Mutating an antibody Fv against a Halobellus DUF7344 protein

The target is a DUF7344 domain-containing protein from Halobellus, possibly just one domain of it. Its site is largely helical, mixing exposed aromatic and aliphatic side chains with charged ones.

Target sequence: MVYSRNGADSSAERREDSEQLADDQLYQALASRTRRRLLFFLLDEKESTVETVATVLAGWNADETGSMSTAADRDKILLELSHNHLPRLEEAGLLSYDRQGGDLRIERLDPLLAALVSKSVDSERMPES

Starting Fv: VH: EVQLQQSGAELVRPGALVKLSCKASGFYFSISRIHWVKQRPEQGLELIGWIKFLDGQTIYDPKFQDKASITADTSSNTAYLQLSSLTSEDTAVYYCARSPAGFLDYWGQGTTLTVSS VL: DIKMTQSPSSMSASLGESVTITCKASRDVYGWLSWYQQKPWKSPKTLIYYGSNLADGVPSRFSGSGSGQDYSLTISSLESDDTATYYCLQSYGDPFTFGSGTKLELK

Computed backbone of the complex, before any changes:
Amino acid sequence: MVYSRNGADSSAERREDSEQLADDQLYQALASRTRRRLLFFLLDEKESTVETVATVLAGWNADETGSMSTAADRDKILLELSHNHLPRLEEAGLLSYDRQGGDLRIERLDPLLAALVSKSVDSERMPES
Amino acid sequence: EVQLQQSGAELVRPGALVKLSCKASGFYFSISRIHWVKQRPEQGLELIGWIKFLDGQTIYDPKFQDKASITADTSSNTAYLQLSSLTSEDTAVYYCARSPAGFLDYWGQGTTLTVSS
Amino acid sequence: DIKMTQSPSSMSASLGESVTITCKASRDVYGWLSWYQQKPWKSPKTLIYYGSNLADGVPSRFSGSGSGQDYSLTISSLESDDTATYYCLQSYGDPFTFGSGTKLELK
């Protein structure tokens, strides 16, 4: 709930920057733990590849569970990224995705959005069990 | 909860080698960078470089490329800063700091290194 | 290396005043700019990240602004506890680089 609307909406010009956080579409894009982790990684790296991200996310899952990451785990994540997560993030304007080379680049983010992503990941503390 | 615990103060002679440590706890190390920062008495902060726990990749400020060596031991979640050929210019407090998404949010308490003849 | 030009190098101000510290980067850092407060004999403390986001536990009288190459930290309603040295850091390009610092003293 980061967007608040005044009683009279006469300020259409302000929608471009601050409205990104109030957009229901952006909230839905951020509703996935995988997408938040992906964005968190890119906030540090700025650019990466789909293969690198798949490897990082698989390793992150393995660290969380105390298990080993397998090629099958990575391949599953790679398919989910390509088929689901990256198209959603690109549609929401949060990153650019070059399907030919697999290159990813984070688009300029609203500072508050970047803070929400960072805070979300920080709250994913140690494994609970 | 997130903690960076640094090794104790060091008093060493010129020409010696020293290895400082920074033990991290309370966060996922596979995605984290540990930065080392130098501060000489009455001077500003200078970044030495950082290391990723994921693959051991390091980056150094060119100023420190021939002075510093940053390593990590993922089994103990500890990063190390090795300084060689010590001189009085190396007398400083050395901090480690975590970088989660492009800024330094947690800092160690600092390790004082004194290089004295 | 991206150079950070921080000014002023020192300043004095009275309780209740507002002050502004600036950092200029040698090229666009796209909002990857953070601010730190350091008191004598203490580790730096994060105040502001991504140019304008207030870190947890930092009073709202601290604010950050700017974009591109030009960034500012404003401290309103100065209190005696604000006596410290302030640093900016760009984290867009490697190696990350600090500004030279601004020592703030209250009169």

Binder residues carry H: or L: for the heavy or light chain and are numbered sequentially along each; unprefixed residues belong to the target. Structures and outcomes alike are computed, so every statement about binding is a prediction from a modeled interface.

At the start, H:Tyr28 and H:Ile31 lie against Trp60, while CDR-H3 rests on Phe40 and hydrogen-bonds to Asp44. H:Arg33 and H:Lys52 engage the acidic patch of Asp44 and Glu45, and L:Trp32 and L:Tyr50 meet Leu43 and Ala114, respectively. Each mutant is built on, and compared with, the best design so far, the working design.

Proline in place of L:Trp32 is predicted to diminish binding sharply. The CDR-L1 tryptophan lies against Leu43, whereas the mutant yields no reliable pose. Proline probably costs both that broad hydrophobic face and the shape of the loop, though no contacts are available to confirm it.

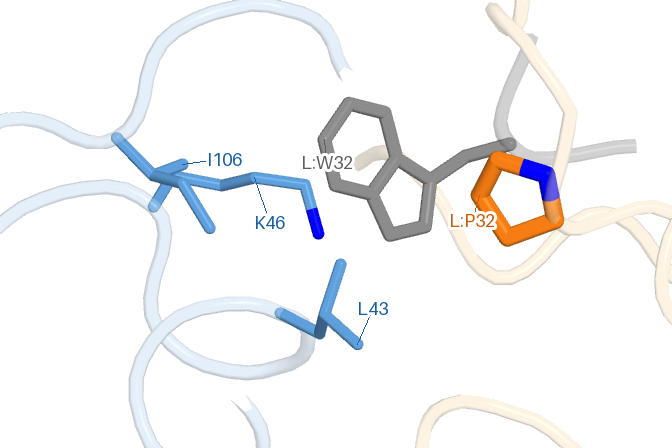
Proline (orange, new side chain) in place of L:Trp32 (gray, old side chain), with the target's Leu43, Lys46 and Ile106 in blue. Dashes in these pictures mark polar contacts in a single prediction; the text follows the consensus of the predictions, so the two can differ.

Phenylalanine in place of H:Ser30 is predicted to be beneficial. The serine in CDR-H1 has no lasting contact, but the ring reaches Gly59 and Asp63, plausibly because glycine leaves an open patch of helix to cover. The pose also shifts, bringing L:Tyr50 against Leu109. This becomes the working design.

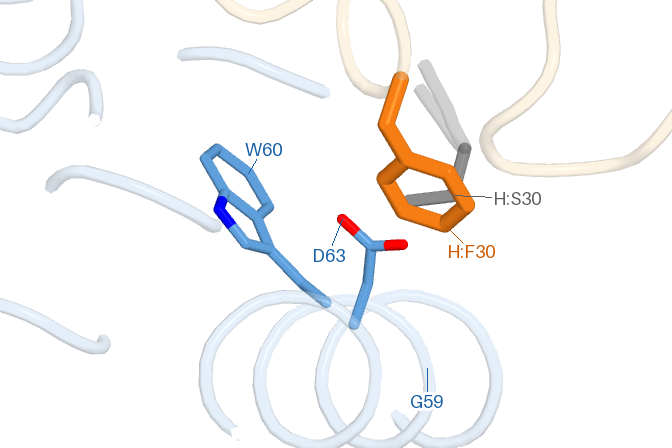
Phenylalanine in place of H:Ser30, with Gly59, Trp60 and Asp63.

With glycine in place of H:Pro100, the prediction is a boost in binding. The proline sits on Phe40, while glycine only grazes Phe40 and Asp44. Elsewhere, L:Trp32 gains a hydrogen bond to the Leu43 backbone and contact with Ile106, although L:Tyr50 loses its bond to Ser118. A smaller, more flexible CDR-H3 may let its neighbors settle better. The glycine is kept.

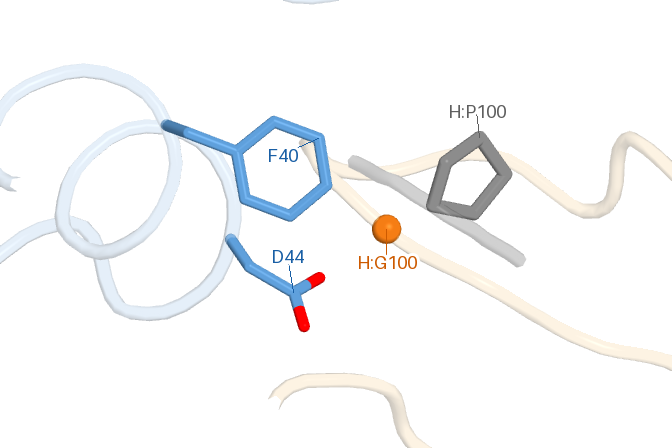
Glycine in place of H:Pro100, with Phe40 and Asp44.

Proline in place of H:Phe27, together with tyrosine in place of H:Ser99, is predicted to be harmful. The original residues only brush Arg125 and Asp44, respectively. Proline now packs against Asp122 and Arg125, and tyrosine hydrogen-bonds to Lys46 and the Asp44 backbone. H:Ala101 gains contacts with Asp44 and Ser118 but leaves Leu43, and H:Arg33 loses its salt bridge to Asp44. The new contacts apparently fail to pay for the rearrangement, and neither mutation can be blamed alone.

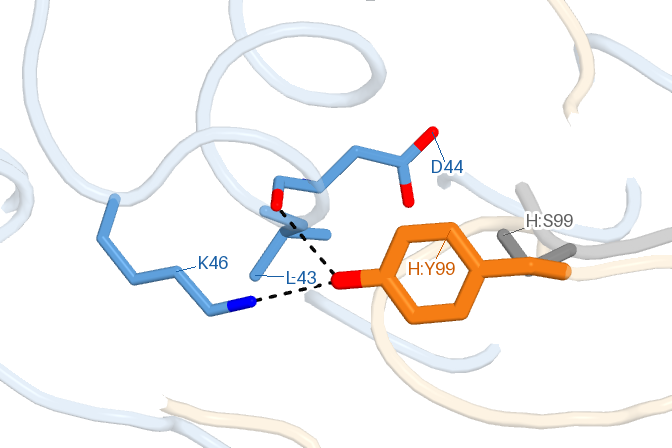
Tyrosine in place of H:Ser99, with Leu43, Asp44 and Lys46.

Combining tryptophan in place of H:Phe30 with aspartate in place of L:Asn53 is predicted to diminish binding. Tryptophan keeps the phenylalanine's contacts with Gly59, Trp60 and Asp63, adding Val56 and a hydrogen bond to Asp63. In CDR-L2, aspartate still touches Pro111 but loses the asparagine's hydrogen bond to its backbone. A carboxylate cannot donate to a carbonyl, which may be the cost, but the two effects are not separated.

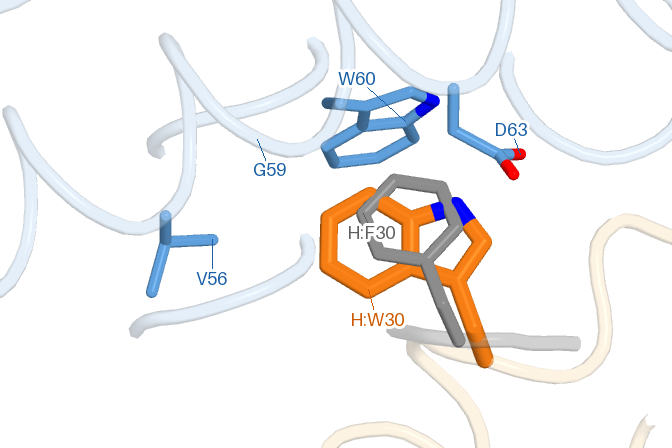
Tryptophan in place of H:Phe30, with Val56, Gly59, Trp60 and Asp63.

Threonine in place of H:Gly26 is predicted to be neutral. Glycine skims Arg125 and threonine holds no contact, as suits a position at the rim. L:Tyr50 gains Leu43, while it and L:Trp32 lose Leu109 and the H:Arg33 bridge to Asp44 opens, with little net effect. The working design keeps glycine.

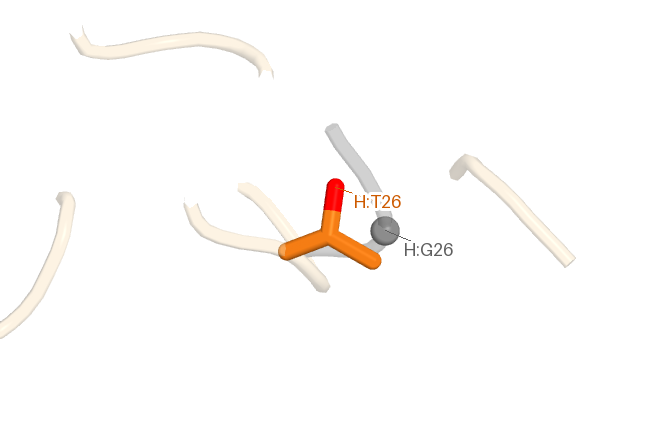
Threonine in place of H:Gly26, with the old binder overlaid on the new pose and no target residue near enough to draw.

Isoleucine in place of L:Tyr92 is predicted to be harmless, though no improvement. Either CDR-L3 side chain leans on Lys46, so the ring seems dispensable. H:Tyr28 picks up Gly59 and Asp63 as H:Phe30 lets go of Gly59 and Trp60, and the H:Arg33 bridge to Asp44 is again lost. Tyrosine stays.

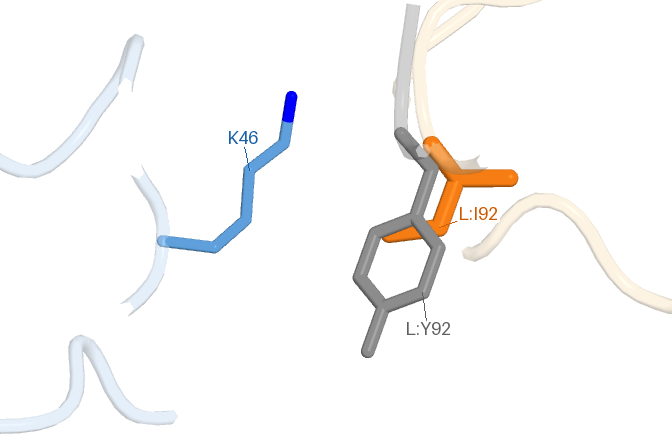
Isoleucine in place of L:Tyr92, with Lys46.

Arginine in place of H:Ser32, paired with tyrosine in place of L:Trp32, is predicted to be helpful. Where serine makes no stable contact, arginine lies along Phe40 and forms a salt bridge with Asp122, suiting a spot where an aromatic ring neighbors an acid. Tyrosine preserves the tryptophan's hydrogen bond to the Leu43 backbone and its packing with Leu43 and Lys46, but gives up Ile106 and Leu109. The salt bridge is a tempting explanation, yet the credit belongs to the pair, and both enter the working design.

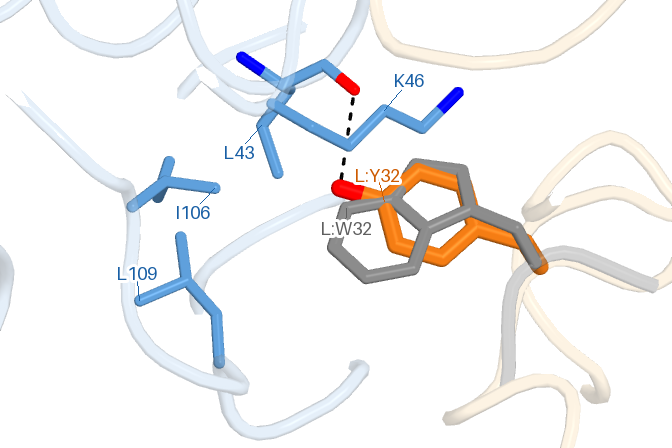
Tyrosine in place of L:Trp32, with Leu43, Lys46, Ile106 and Leu109.

Leucine in place of L:Tyr92 leaves predicted binding about the same. In this background, tyrosine and leucine both make only glancing contact with Lys46, again suggesting a tolerant edge position. The mutation is not retained.

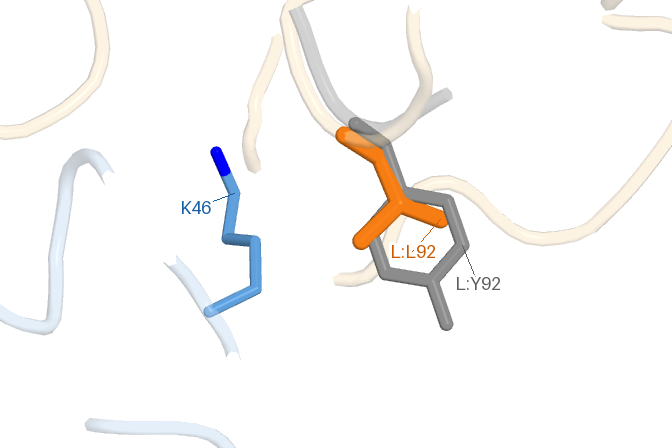
Leucine in place of L:Tyr92, with Lys46.

Leucine in place of H:Gly102, along with arginine in place of L:Tyr50, is predicted to be strongly deleterious. Leucine presses against Asp44 and Lys46, but the glycine's backbone hydrogen bond to Asp44 is gone. Arginine abandons the tyrosine's bond to the Leu109 backbone and its packing with Leu109, Pro111 and Ala114, ending up near the like charge of Arg108. The pose shifts: L:Tyr92 gains a backbone bond to Lys46, but H:Ala101 leaves Phe40, and L:Tyr32 and L:Asn53 lose their bonds to the target backbone. Crowding, repulsion or both could be responsible.

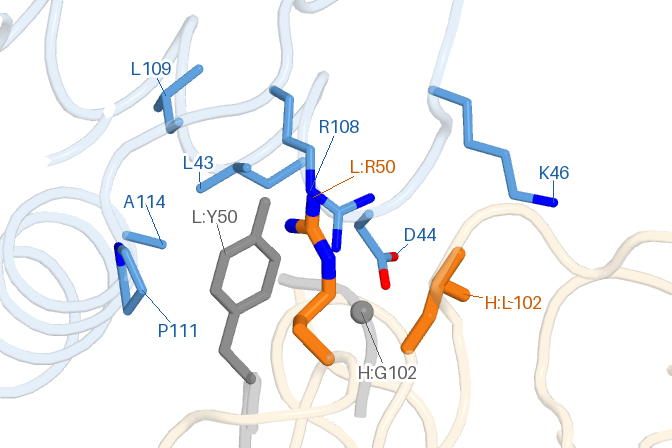
Arginine in place of L:Tyr50 and leucine in place of H:Gly102, with Leu43, Asp44, Lys46, Arg108, Leu109, Pro111 and Ala114.

For phenylalanine in place of H:Ala101, the predicted effect is neutral. The ring extends alanine's contacts with Phe40 and Leu43 to Asp44, Ala114 and Ser118, and L:Tyr50 gains Arg108. The contacts do not explain why this wider footprint brings no benefit. The working design is unchanged.

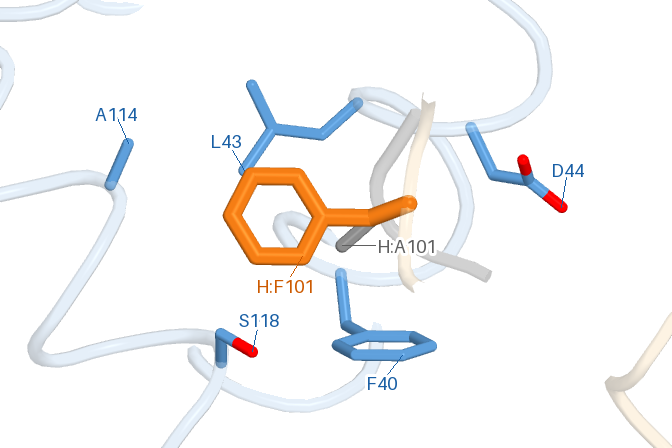
Phenylalanine in place of H:Ala101, with Phe40, Leu43, Asp44, Ala114 and Ser118.

Leucine in place of L:Tyr32 is predicted to be deleterious. It loses both the packing and the hydrogen bond with Leu43 and scarcely reaches Lys46, while H:Arg33 trades its Asp44 salt bridge for simple contact. Taken with the proline result, this suggests a need for an aromatic side chain that can donate a hydrogen bond, as tryptophan and tyrosine can.

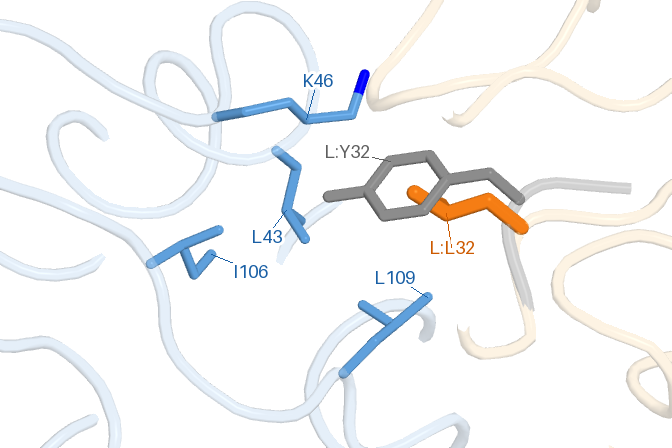
Leucine in place of L:Tyr32, with Leu43, Lys46, Ile106 and Leu109.

Leucine in place of H:Ile31 is predicted to diminish binding. It retains isoleucine's contacts with Phe40 and Trp60 and adds Phe41 and Val56, and H:Arg33 gains packing with Asp44. These contacts do not account for the decline; perhaps the beta-branched shape fits the hydrophobic cluster better.

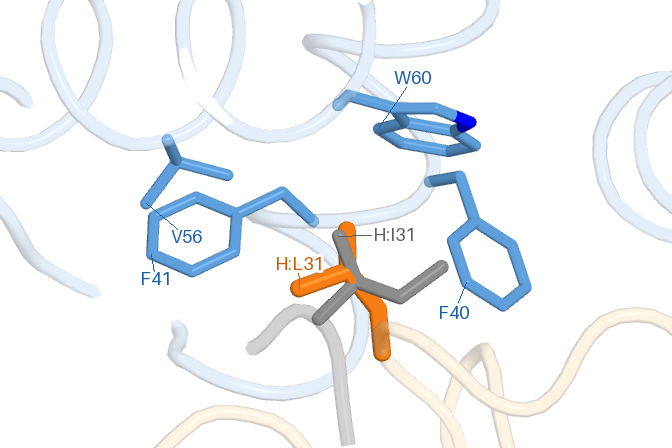
Leucine in place of H:Ile31, with Phe40, Phe41, Val56 and Trp60.

Glycine in place of H:Ala101 is predicted to boost binding. Alanine's packing with Phe40 and Leu43 fades to a light touch, and H:Arg33 rests against Asp44 without the salt bridge, but the H:Gly100 backbone now hydrogen-bonds to Ser118. Since phenylalanine was neutral here, backbone freedom may be worth more than side-chain contact. This mutant becomes the working design.

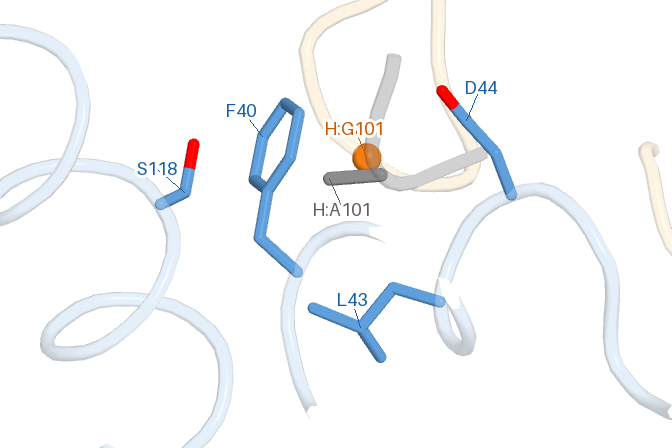
Glycine in place of H:Ala101, with Phe40, Leu43, Asp44 and Ser118.

Glutamate in place of H:Gly100 is predicted to be very harmful. It reaches Phe40, but forfeits the backbone bond to Ser118 and puts a negative charge beside Asp122. Repulsion probably compounds the loss of glycine's small size and flexibility, which also fits its earlier advantage over proline.

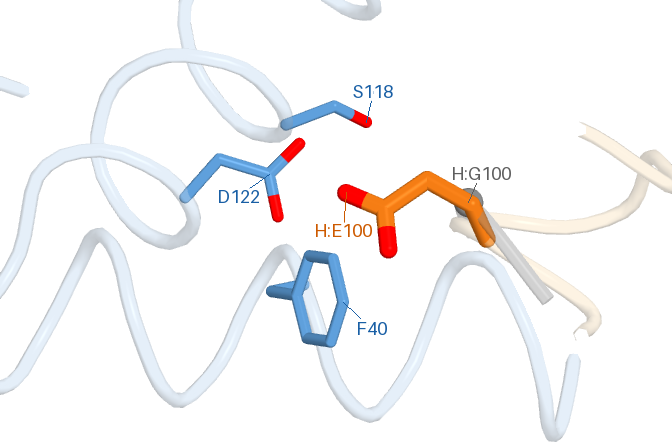
Glutamate in place of H:Gly100, with Phe40, Ser118 and Asp122.

The best design overall carries H:Phe30, H:Arg32, H:Gly100, H:Gly101 and L:Tyr32. It is predicted to bind far better than the starting Fv, and its interface is modeled with confidence.

Final Fv: VH: EVQLQQSGAELVRPGALVKLSCKASGFYFFIRRIHWVKQRPEQGLELIGWIKFLDGQTIYDPKFQDKASITADTSSNTAYLQLSSLTSEDTAVYYCARSGGGFLDYWGQGTTLTVSS VL: DIKMTQSPSSMSASLGESVTITCKASRDVYGYLSWYQQKPWKSPKTLIYYGSNLADGVPSRFSGSGSGQDYSLTISSLESDDTATYYCLQSYGDPFTFGSGTKLELK

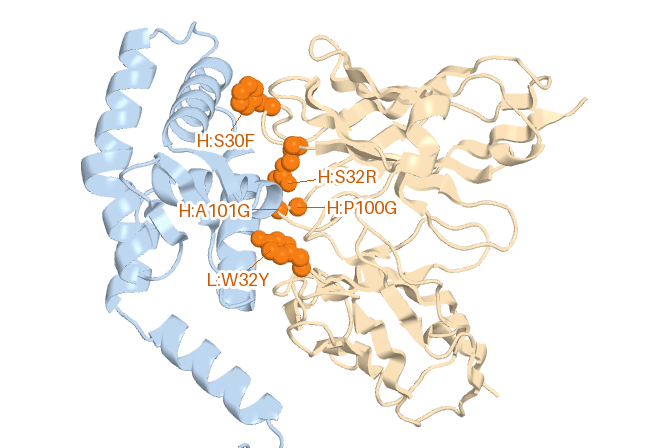
The whole final complex, with the target pale blue, the binder pale orange and side chains that differ from the start as orange spheres.

The predictions favor a CDR-H1 that covers the target's hydrophobic face, with aromatic H:Tyr28 and H:Phe30 around Gly59, Trp60 and Asp63, and H:Ile31 against Phe40, Phe41 and Trp60. Positive side chains suit the neighboring acids: H:Arg32 and H:Arg98 pair with Asp122, and H:Arg33 and H:Lys52 with Glu45. CDR-H3 fares best with glycines at H:100 to H:102, offering backbone hydrogen bonds to Ser118 and Asp44.

On the light chain, the models favor a hydrogen-bonding aromatic at L:32 beside Leu43, with L:Tyr50 on Leu43, Pro111 and Ala114, and L:Asn53 bonded to the Pro111 backbone. H:26 and L:92 tolerate the changes tried. The predictions argue against proline or leucine at L:32, leucine at H:31, and proline or especially glutamate at H:100. Less certainly, because these came in pairs, they discourage bulk at H:99 or H:102, positive charge at L:50 and an acid at L:53. Extra contacts alone are a poor guide to predicted binding at this site.